Student: The target is a YlxR domain-containing protein from Chloroflexota, with this sequence: MAKKQGHRPKHVPQRTCIVCRQKTDKRRLTRIVRTPEQQVVVDKTGKQNGRGAYVCDQPACWQKISSQPSILNQALKTTVSSENLAEIAIQAPVTAVAEQNELGHG

The binder is a nanobody, which starts as: EVQLVESGGGLVQAGGSLRLSCAASGSIGSILAFGWYRQAPGKQRVVVASILNETKKTYSNSVKGRFTISRDNAKNTVYLQMNSLKPEDTAVYYCWLYTKDYVMYWGQGTQVTVSS

A model of the two together, with the target as the first chain:
Amino acid sequence: MAKKQGHRPKHVPQRTCIVCRQKTDKRRLTRIVRTPEQQVVVDKTGKQNGRGAYVCDQPACWQKISSQPSILNQALKTTVSSENLAEIAIQAPVTAVAEQNELGHG
Amino acid sequence: EVQLVESGGGLVQAGGSLRLSCAASGSIGSILAFGWYRQAPGKQRVVVASILNETKKTYSNSVKGRFTISRDNAKNTVYLQMNSLKPEDTAVYYCWLYTKDYVMYWGQGTQVTVSS
């Protein structure tokens, strides 16, 4: 019997953003992980061992994790230092919100 | 109130160099990090370089070895030395700073255009 190289399901795993709580395609989310070595890093591959949290690509969600350390602290069960939080914030997918918000001025 | 004043952008031929500056003024408090982003026409904004706590520098892979970020604490100023410029470096460059009070500030941007 010939093996079928068949159609794969279109379904992509979904994850919940720790900020807005919306469930979306995990390819649109960034995983932040606390490794067994207690390092908190952005996990670009999604394969690093450790406790993970997901943040969507919306600027407001990234602004919130940058301004409110308690969000990541609770999600990762640690205390993220201000320096480590800055390292995470620098890797945000978007931060230049003002250009998009200047519409409508008379 | 904090103001960011960017300078040093302009038109340059491929292979050339530019030095961007971003001076922060006002009641800034303790600056934890400075960074640079760029946005080319029709493209998403991308991180270019950052400096954390005066010494920890991070660069995107596309600029490593060509760009150097540095900081002058006495002037609350961050610099981006851009060498070996390529047409794909053409973008608006934005500076960004982050305080220990978790407040972010953004500059207005400066245009960099690299002709072939």

How does it sit on the target?

Tutor: Every structure and binding change here is a computational prediction, not an observation. Numbering runs sequentially along each chain, without an antibody scheme.

The nanobody covers a mostly helical surface. In CDR3, Tyr98 hydrogen-bonds to the backbone of target Ser66, Tyr102 lies against target Pro69 and its surroundings, and Trp96 rests on target Ile90. CDR1's Leu32 touches target Ser82 and Ala86. In CDR2, Leu52 meets target Glu83 and Glu87, and Lys56 forms a salt bridge with the latter. From the framework, Val47 touches target Ile90, Tyr37 hydrogen-bonds to that residue's backbone, and Arg45 meets target Val94.

Student: Call the best design so far the incumbent, with each mutant built on it and compared with it. Y98V replaces the tyrosine touching target Ser66 and Ala86. Does the mutant hold on as well as before?

Tutor: No, it is predicted to hold on less well, and it has no reliable pose. Valine probably cannot reach as far, and it has no hydroxyl to offer the target backbone.

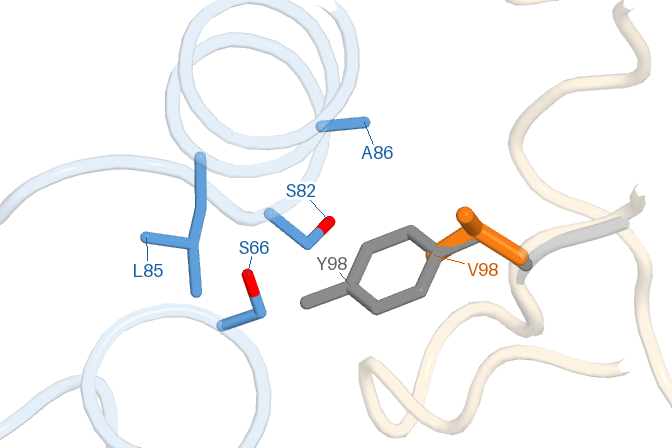
Y98V laid onto the earlier pose, with the old side chain gray, the new one orange, and target Ser66, Ser82, Leu85 and Ala86 blue. Dashes in these pictures mark polar contacts in a single prediction; the text follows the consensus of the predictions, so the two can differ.

Student: Y98S keeps a hydroxyl at the position facing target Ser66. Does it lose or gain affinity?

Tutor: It loses predicted affinity, and its placement is uncertain. Serine's hydroxyl sits much closer to the main chain, so it likely cannot span the gap that tyrosine does.

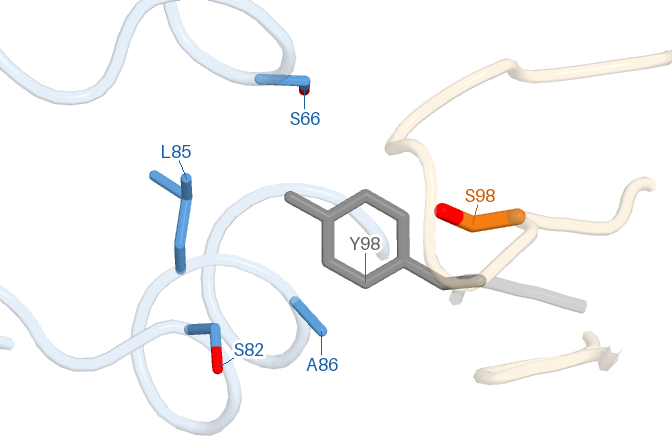
Y98S beside target Ser66, Ser82, Leu85 and Ala86.

Student: Binder Tyr102 touches target Ser67, Pro69 and Leu85. What does Y102D do to the strength of the complex?

Tutor: It weakens the modelled complex. No dependable pose emerges, but a charged carboxylate would plausibly be costly to bury against proline and leucine.

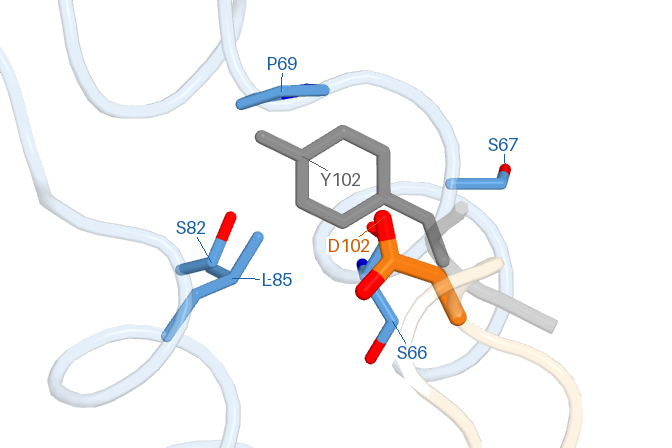
Y102D near target Ser67, Pro69 and Leu85.

Student: Y102S puts an uncharged residue against that same patch. Is the hold as good as before?

Tutor: No, the predicted hold is weaker, with no clear pose. A small polar group may suit this partly nonpolar patch poorly, though that doesn't establish that a ring is required.

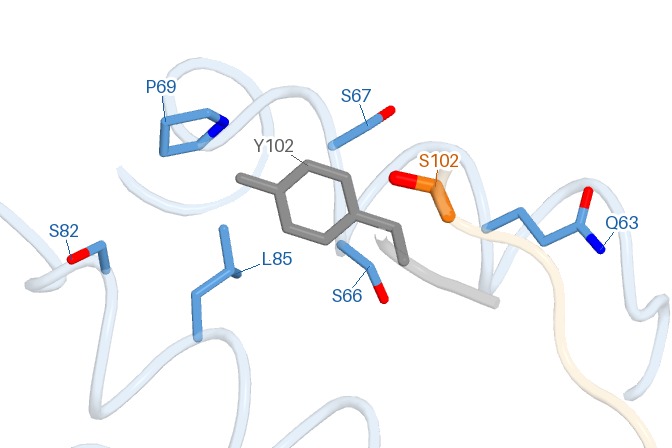
Y102S near target Ser67, Pro69 and Leu85.

Student: L32G removes the side chain lying on target Ser82 and Ala86. Does affinity rise or fall?

Tutor: Computed affinity falls, and the mutant cannot be placed with confidence. Glycine gives up the packing and may also loosen CDR1.

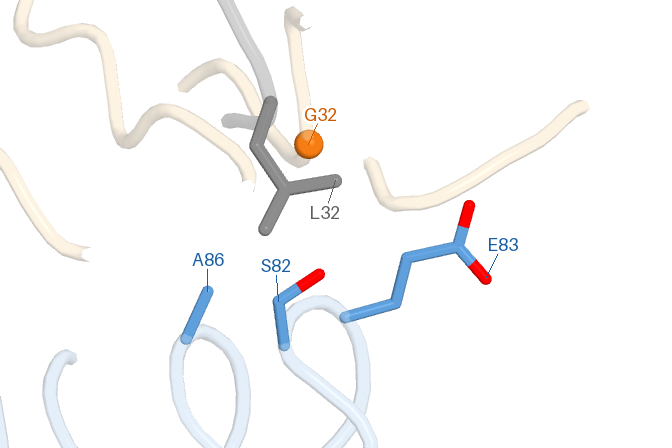
L32G facing target Ser82, Glu83 and Ala86.

Student: N53D changes a residue that only grazes target Glu83, and comes with Y98Q at the contact with target Ser66 and Ala86. What does the pair do to the complex?

Tutor: It greatly weakens the predicted complex, leaving no trustworthy pose. Aspartate may repel target Glu83, while glutamine lacks tyrosine's broad packing face, but their effects cannot be separated.

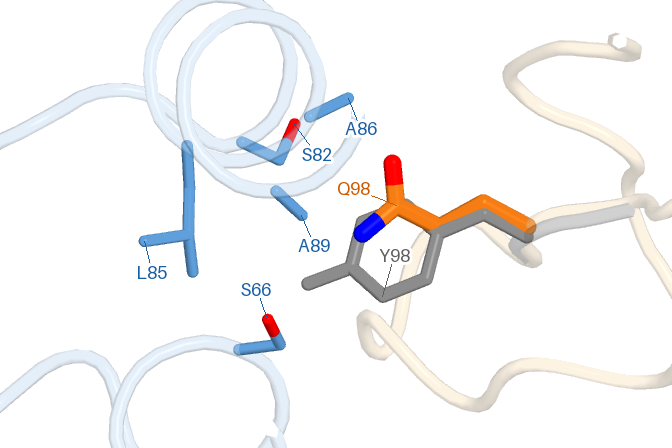
Y98Q laid onto the earlier pose, near target Ser66, Leu85 and Ala86.

Student: Binder Tyr105, in CDR3, has no steady target contact. Does Y105G hold on as well as the incumbent?

Tutor: Yes, and it is predicted to hold far better, so it becomes the incumbent. Glycine makes no steady contact either, but the pose shifts. Binder Tyr98 gains target Leu85 and binder Trp106 reaches target Gln100, while binder Val47 leaves target Ile90. Removing the ring may let CDR3 settle more favorably, an indirect effect.

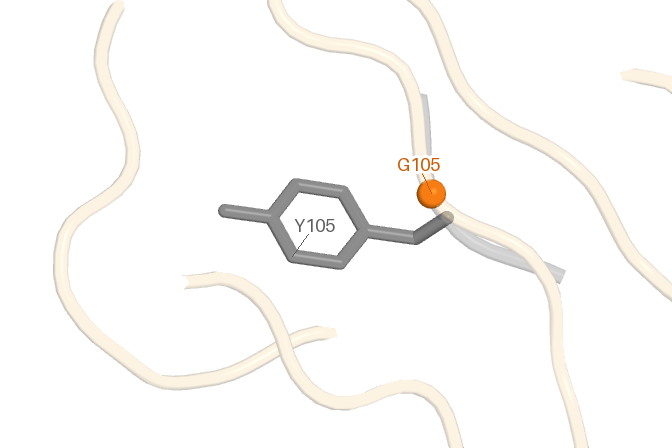
Y105G, with no target residue close enough to be drawn.

Student: With Y105G carried forward, K100S shortens a CDR3 lysine that just brushes target Ser82. Is affinity lost or gained?

Tutor: Neither, by the prediction, so the lysine stays. Serine has no lasting contact, and binder Leu32 loses a contact with target Glu83. The lysine seems to contribute little.

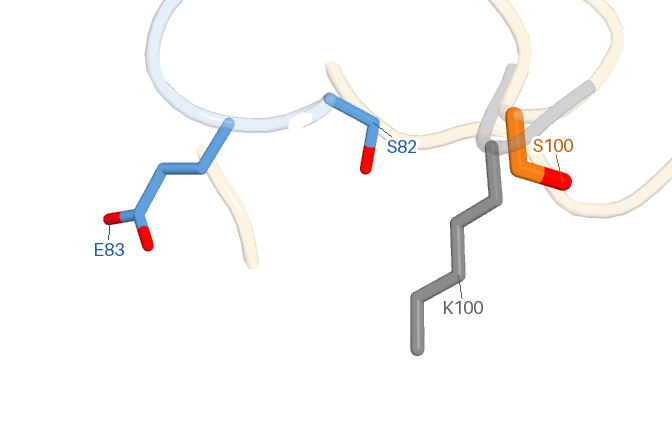
K100S near target Ser82 and Glu83.

Student: Binder Trp96 now lies against target Ala89 and Ile90. How does W96L affect the strength of the complex?

Tutor: It weakens the computed complex sharply. Leucine keeps only target Ile90, and the pose shifts, bringing binder Tyr37 against that residue too. Hydrophobic character alone seems insufficient without the breadth of tryptophan's rings.

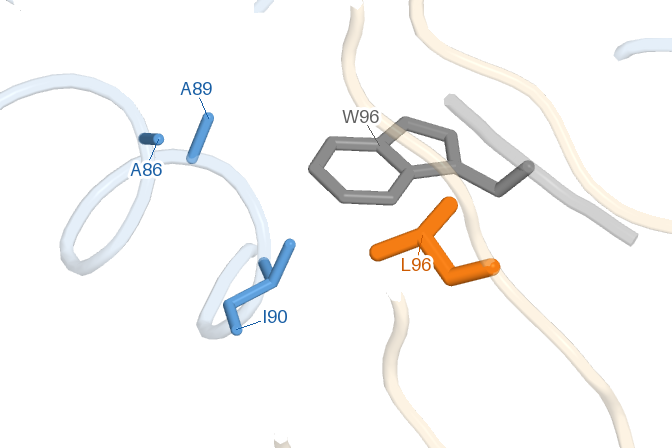
W96L facing target Ala86, Ala89 and Ile90.

Student: In this incumbent, binder Tyr98 touches target Leu85 as well as Ser66 and Ala86. Does Y98S preserve the hold here?

Tutor: No, it is expected to hold far less well, and no reliable pose is found. The shifted interface apparently still depends on tyrosine's reach, packing and backbone hydrogen bond.

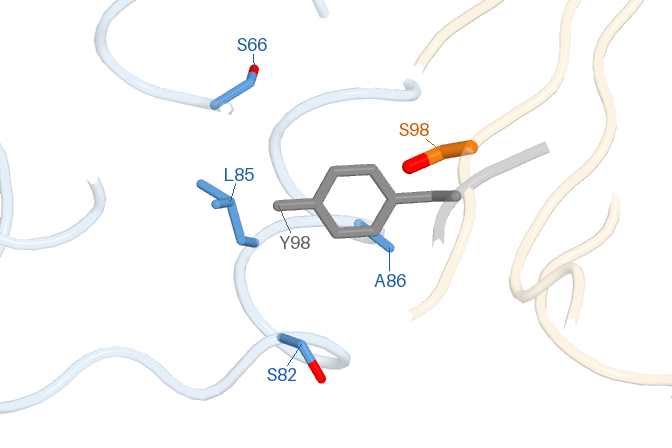
Y98S with target Ser66, Ser82, Leu85 and Ala86.

Student: Binder Ser50, in CDR2, sits against target Ile90. Does S50R lose or gain affinity?

Tutor: It loses modelled affinity. Arginine touches target Ile90 and hydrogen-bonds to its backbone, but the pose shifts and binder Tyr37 loses its own bond there. Binder Trp96 leaves target Ala89, and binder Trp106 leaves target Gln100. New contacts with target Val97 and Ala86 apparently don't repay the cost of fitting in such a long side chain.

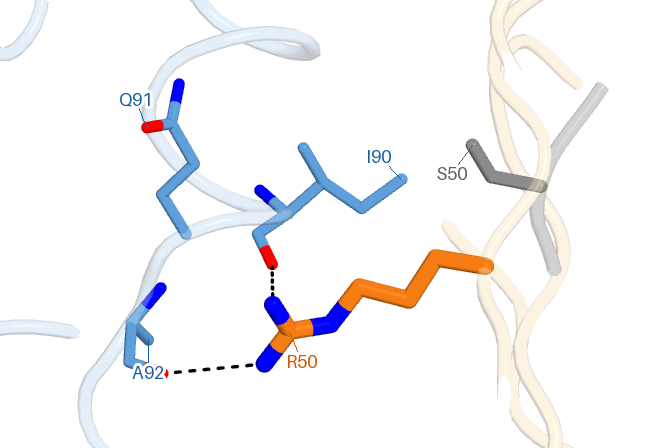
S50R beside target Ile90, Gln91 and Ala92.

Student: W96V puts a small branched residue where tryptophan covers target Ala89 and Ile90. What happens to the complex?

Tutor: It is predicted to be much weaker. Valine retains only target Ile90. In the shifted pose, binder Ala33 and Tyr98 pick up target Ile90 and Ala89 respectively, while binder Tyr102 and Trp106 lose target Ser82 and Gln100. Like leucine, valine probably leaves too much space unfilled.

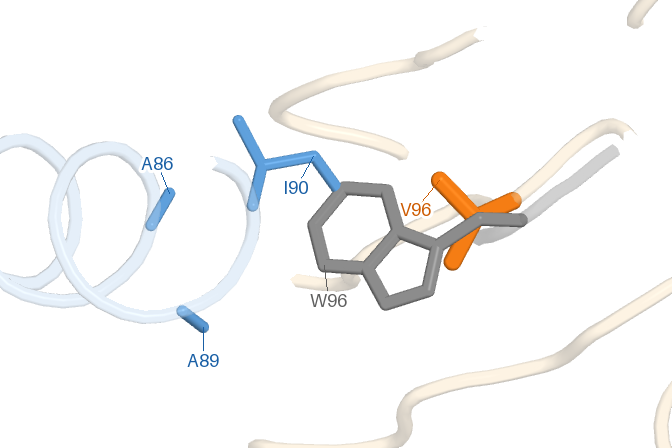
W96V facing target Ala86, Ala89 and Ile90.

Student: L52I changes the leucine on target Glu87, together with V103R at a CDR3 position with no steady contact. Does this mutant hold on as well?

Tutor: Yes, even better in the prediction, and both mutations enter the incumbent. Isoleucine touches target Ala86, Glu87 and Ile90, while arginine finds no steady partner. The pose shifts, and binder Tyr37 loses its hydrogen bond to target Ile90. Isoleucine's branching may fit the helix better, but neither mutation can be credited alone.

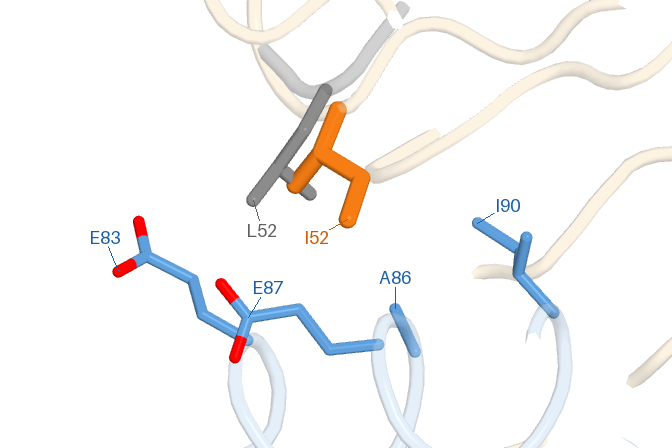
L52I among target Glu83, Ala86, Glu87 and Ile90.

Student: L32V trims the leucine on target Ser82 and Ala86. Does affinity go up or down?

Tutor: Predicted affinity goes up, making this the incumbent. Valine touches target Ser82 and Glu83. Binder Tyr98 gains target Ser82, while binder Ile52 loses target Ala86. Given glycine's earlier loss, this position seems to prefer a compact side chain that still packs.

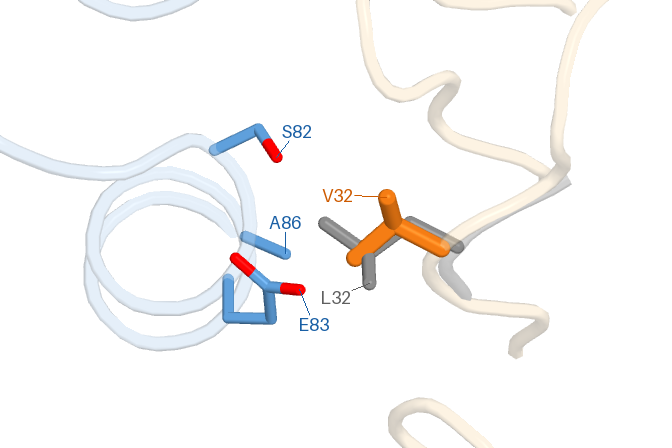
L32V facing target Ser82, Glu83 and Ala86.

Student: S50R, beside target Ile90, now comes with Y102R, replacing the ring on target Ser67, Pro69, Ser82 and Leu85. What do they do to the strength of the complex?

Tutor: They weaken it greatly in the model, and the pose is unresolved. Both put long, charged side chains against partly nonpolar surfaces, so either or both could be responsible.

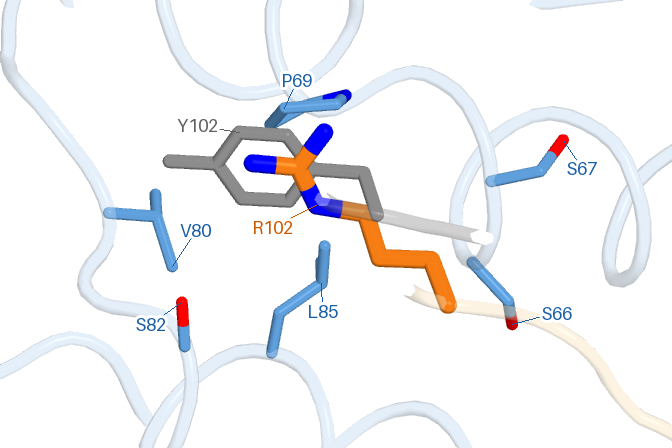
Y102R near target Ser67, Pro69, Ser82 and Leu85.

Student: Binder Met104, in CDR3, only skims target Ser66. Does M104N keep the hold?

Tutor: Yes, it is predicted to hold about as well, so the incumbent stands. Asparagine hydrogen-bonds to target Gln63 and Ser66. Those bonds may merely replace ones to water, yielding little net benefit.

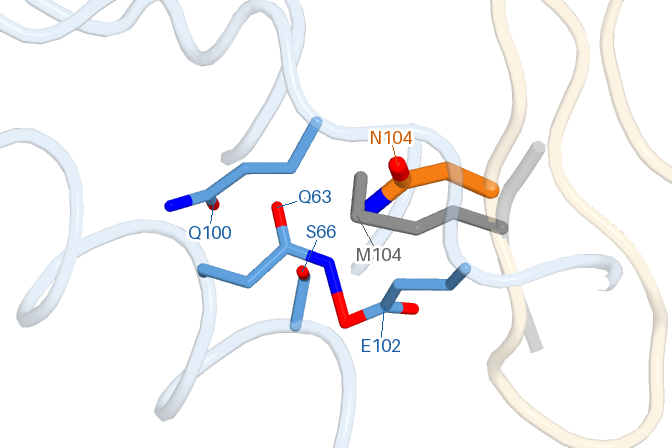
M104N near target Gln63 and Ser66.

Student: What about S50R alone on this incumbent, replacing the serine against target Ile90? Is affinity gained or lost?

Tutor: Much of the predicted affinity is lost. Arginine touches target Ile90, this time without a hydrogen bond. Binder Ile52 loses that same target residue, and binder Tyr98 loses target Ser82. Arginine probably crowds out useful packing.

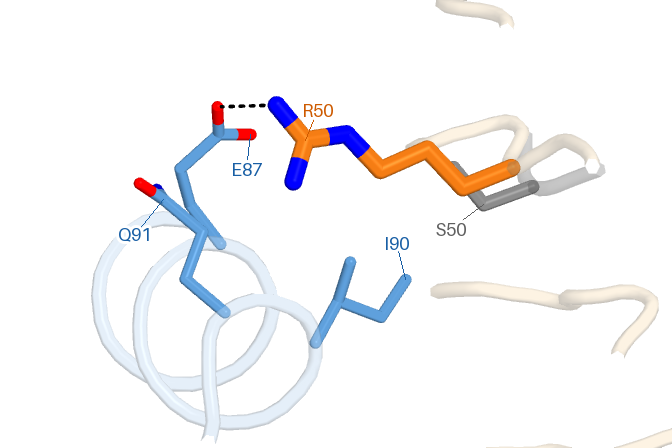
S50R beside target Glu87, Ile90 and Gln91.

Student: Y102A leaves just a methyl where tyrosine meets target Ser67, Pro69, Ser82 and Leu85. What does that do to the complex?

Tutor: Nothing notable to its computed strength, and the mutation isn't kept. Alanine retains target Ser67 and Pro69. Binder Trp106 gains target Gln100, while binder Tyr98 loses target Ser82. A small nonpolar contact may suffice here. Serine and aspartate were tried in the starting design, however, so the background could also explain the difference.

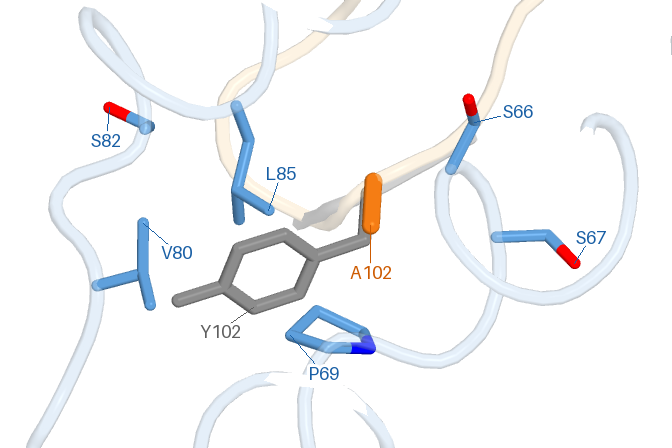
Y102A near target Ser67, Pro69, Ser82 and Leu85.

Student: Which design is best overall?

Tutor: The one carrying L32V, L52I, V103R and Y105G. It has a confidently modelled interface and is predicted to bind far better than the start. Its sequence is: EVQLVESGGGLVQAGGSLRLSCAASGSIGSIVAFGWYRQAPGKQRVVVASIINETKKTYSNSVKGRFTISRDNAKNTVYLQMNSLKPEDTAVYYCWLYTKDYRMGWGQGTQVTVSS

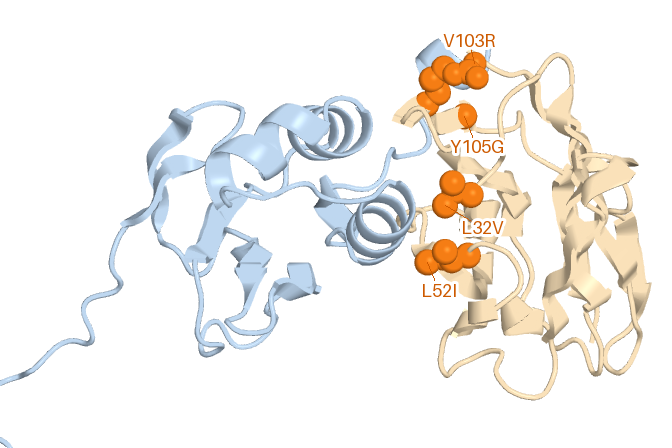
The whole final complex, with the target pale blue, the binder pale orange and the side chains that differ from the start as orange spheres.

Student: What does this target want from a binder?

Tutor: The predictions favor two aromatic anchors in CDR3: Trp96 over target Ala89 and Ile90, and Tyr98 spanning target Ser82, Leu85 and Ala86 while bonding to the backbone of target Ser66. Around them, they favor compact binder side chains, with Val32 against target Ser82 and Glu83 and a small Ser50 beside target Ile90. Binder Ile52 packs there too, though its benefit is only seen together with Arg103. Glycine at binder position 105 gives the largest predicted gain, apparently by changing how the nanobody sits.

Binder Asn53 and Lys56 supply polar partners for target Glu83 and Glu87, and the framework covers target Val94, Thr95 and Val97, but no mutant isolates those contributions. Binder position 102 accepts tyrosine or alanine in the final background.

The predictions argue against shrinking either anchor, and against glycine at binder position 32, arginine at 50 and, at least in the starting design, aspartate or serine at 102. Overall, they favor close packing along the target's helical face over simply adding hydrogen bonds.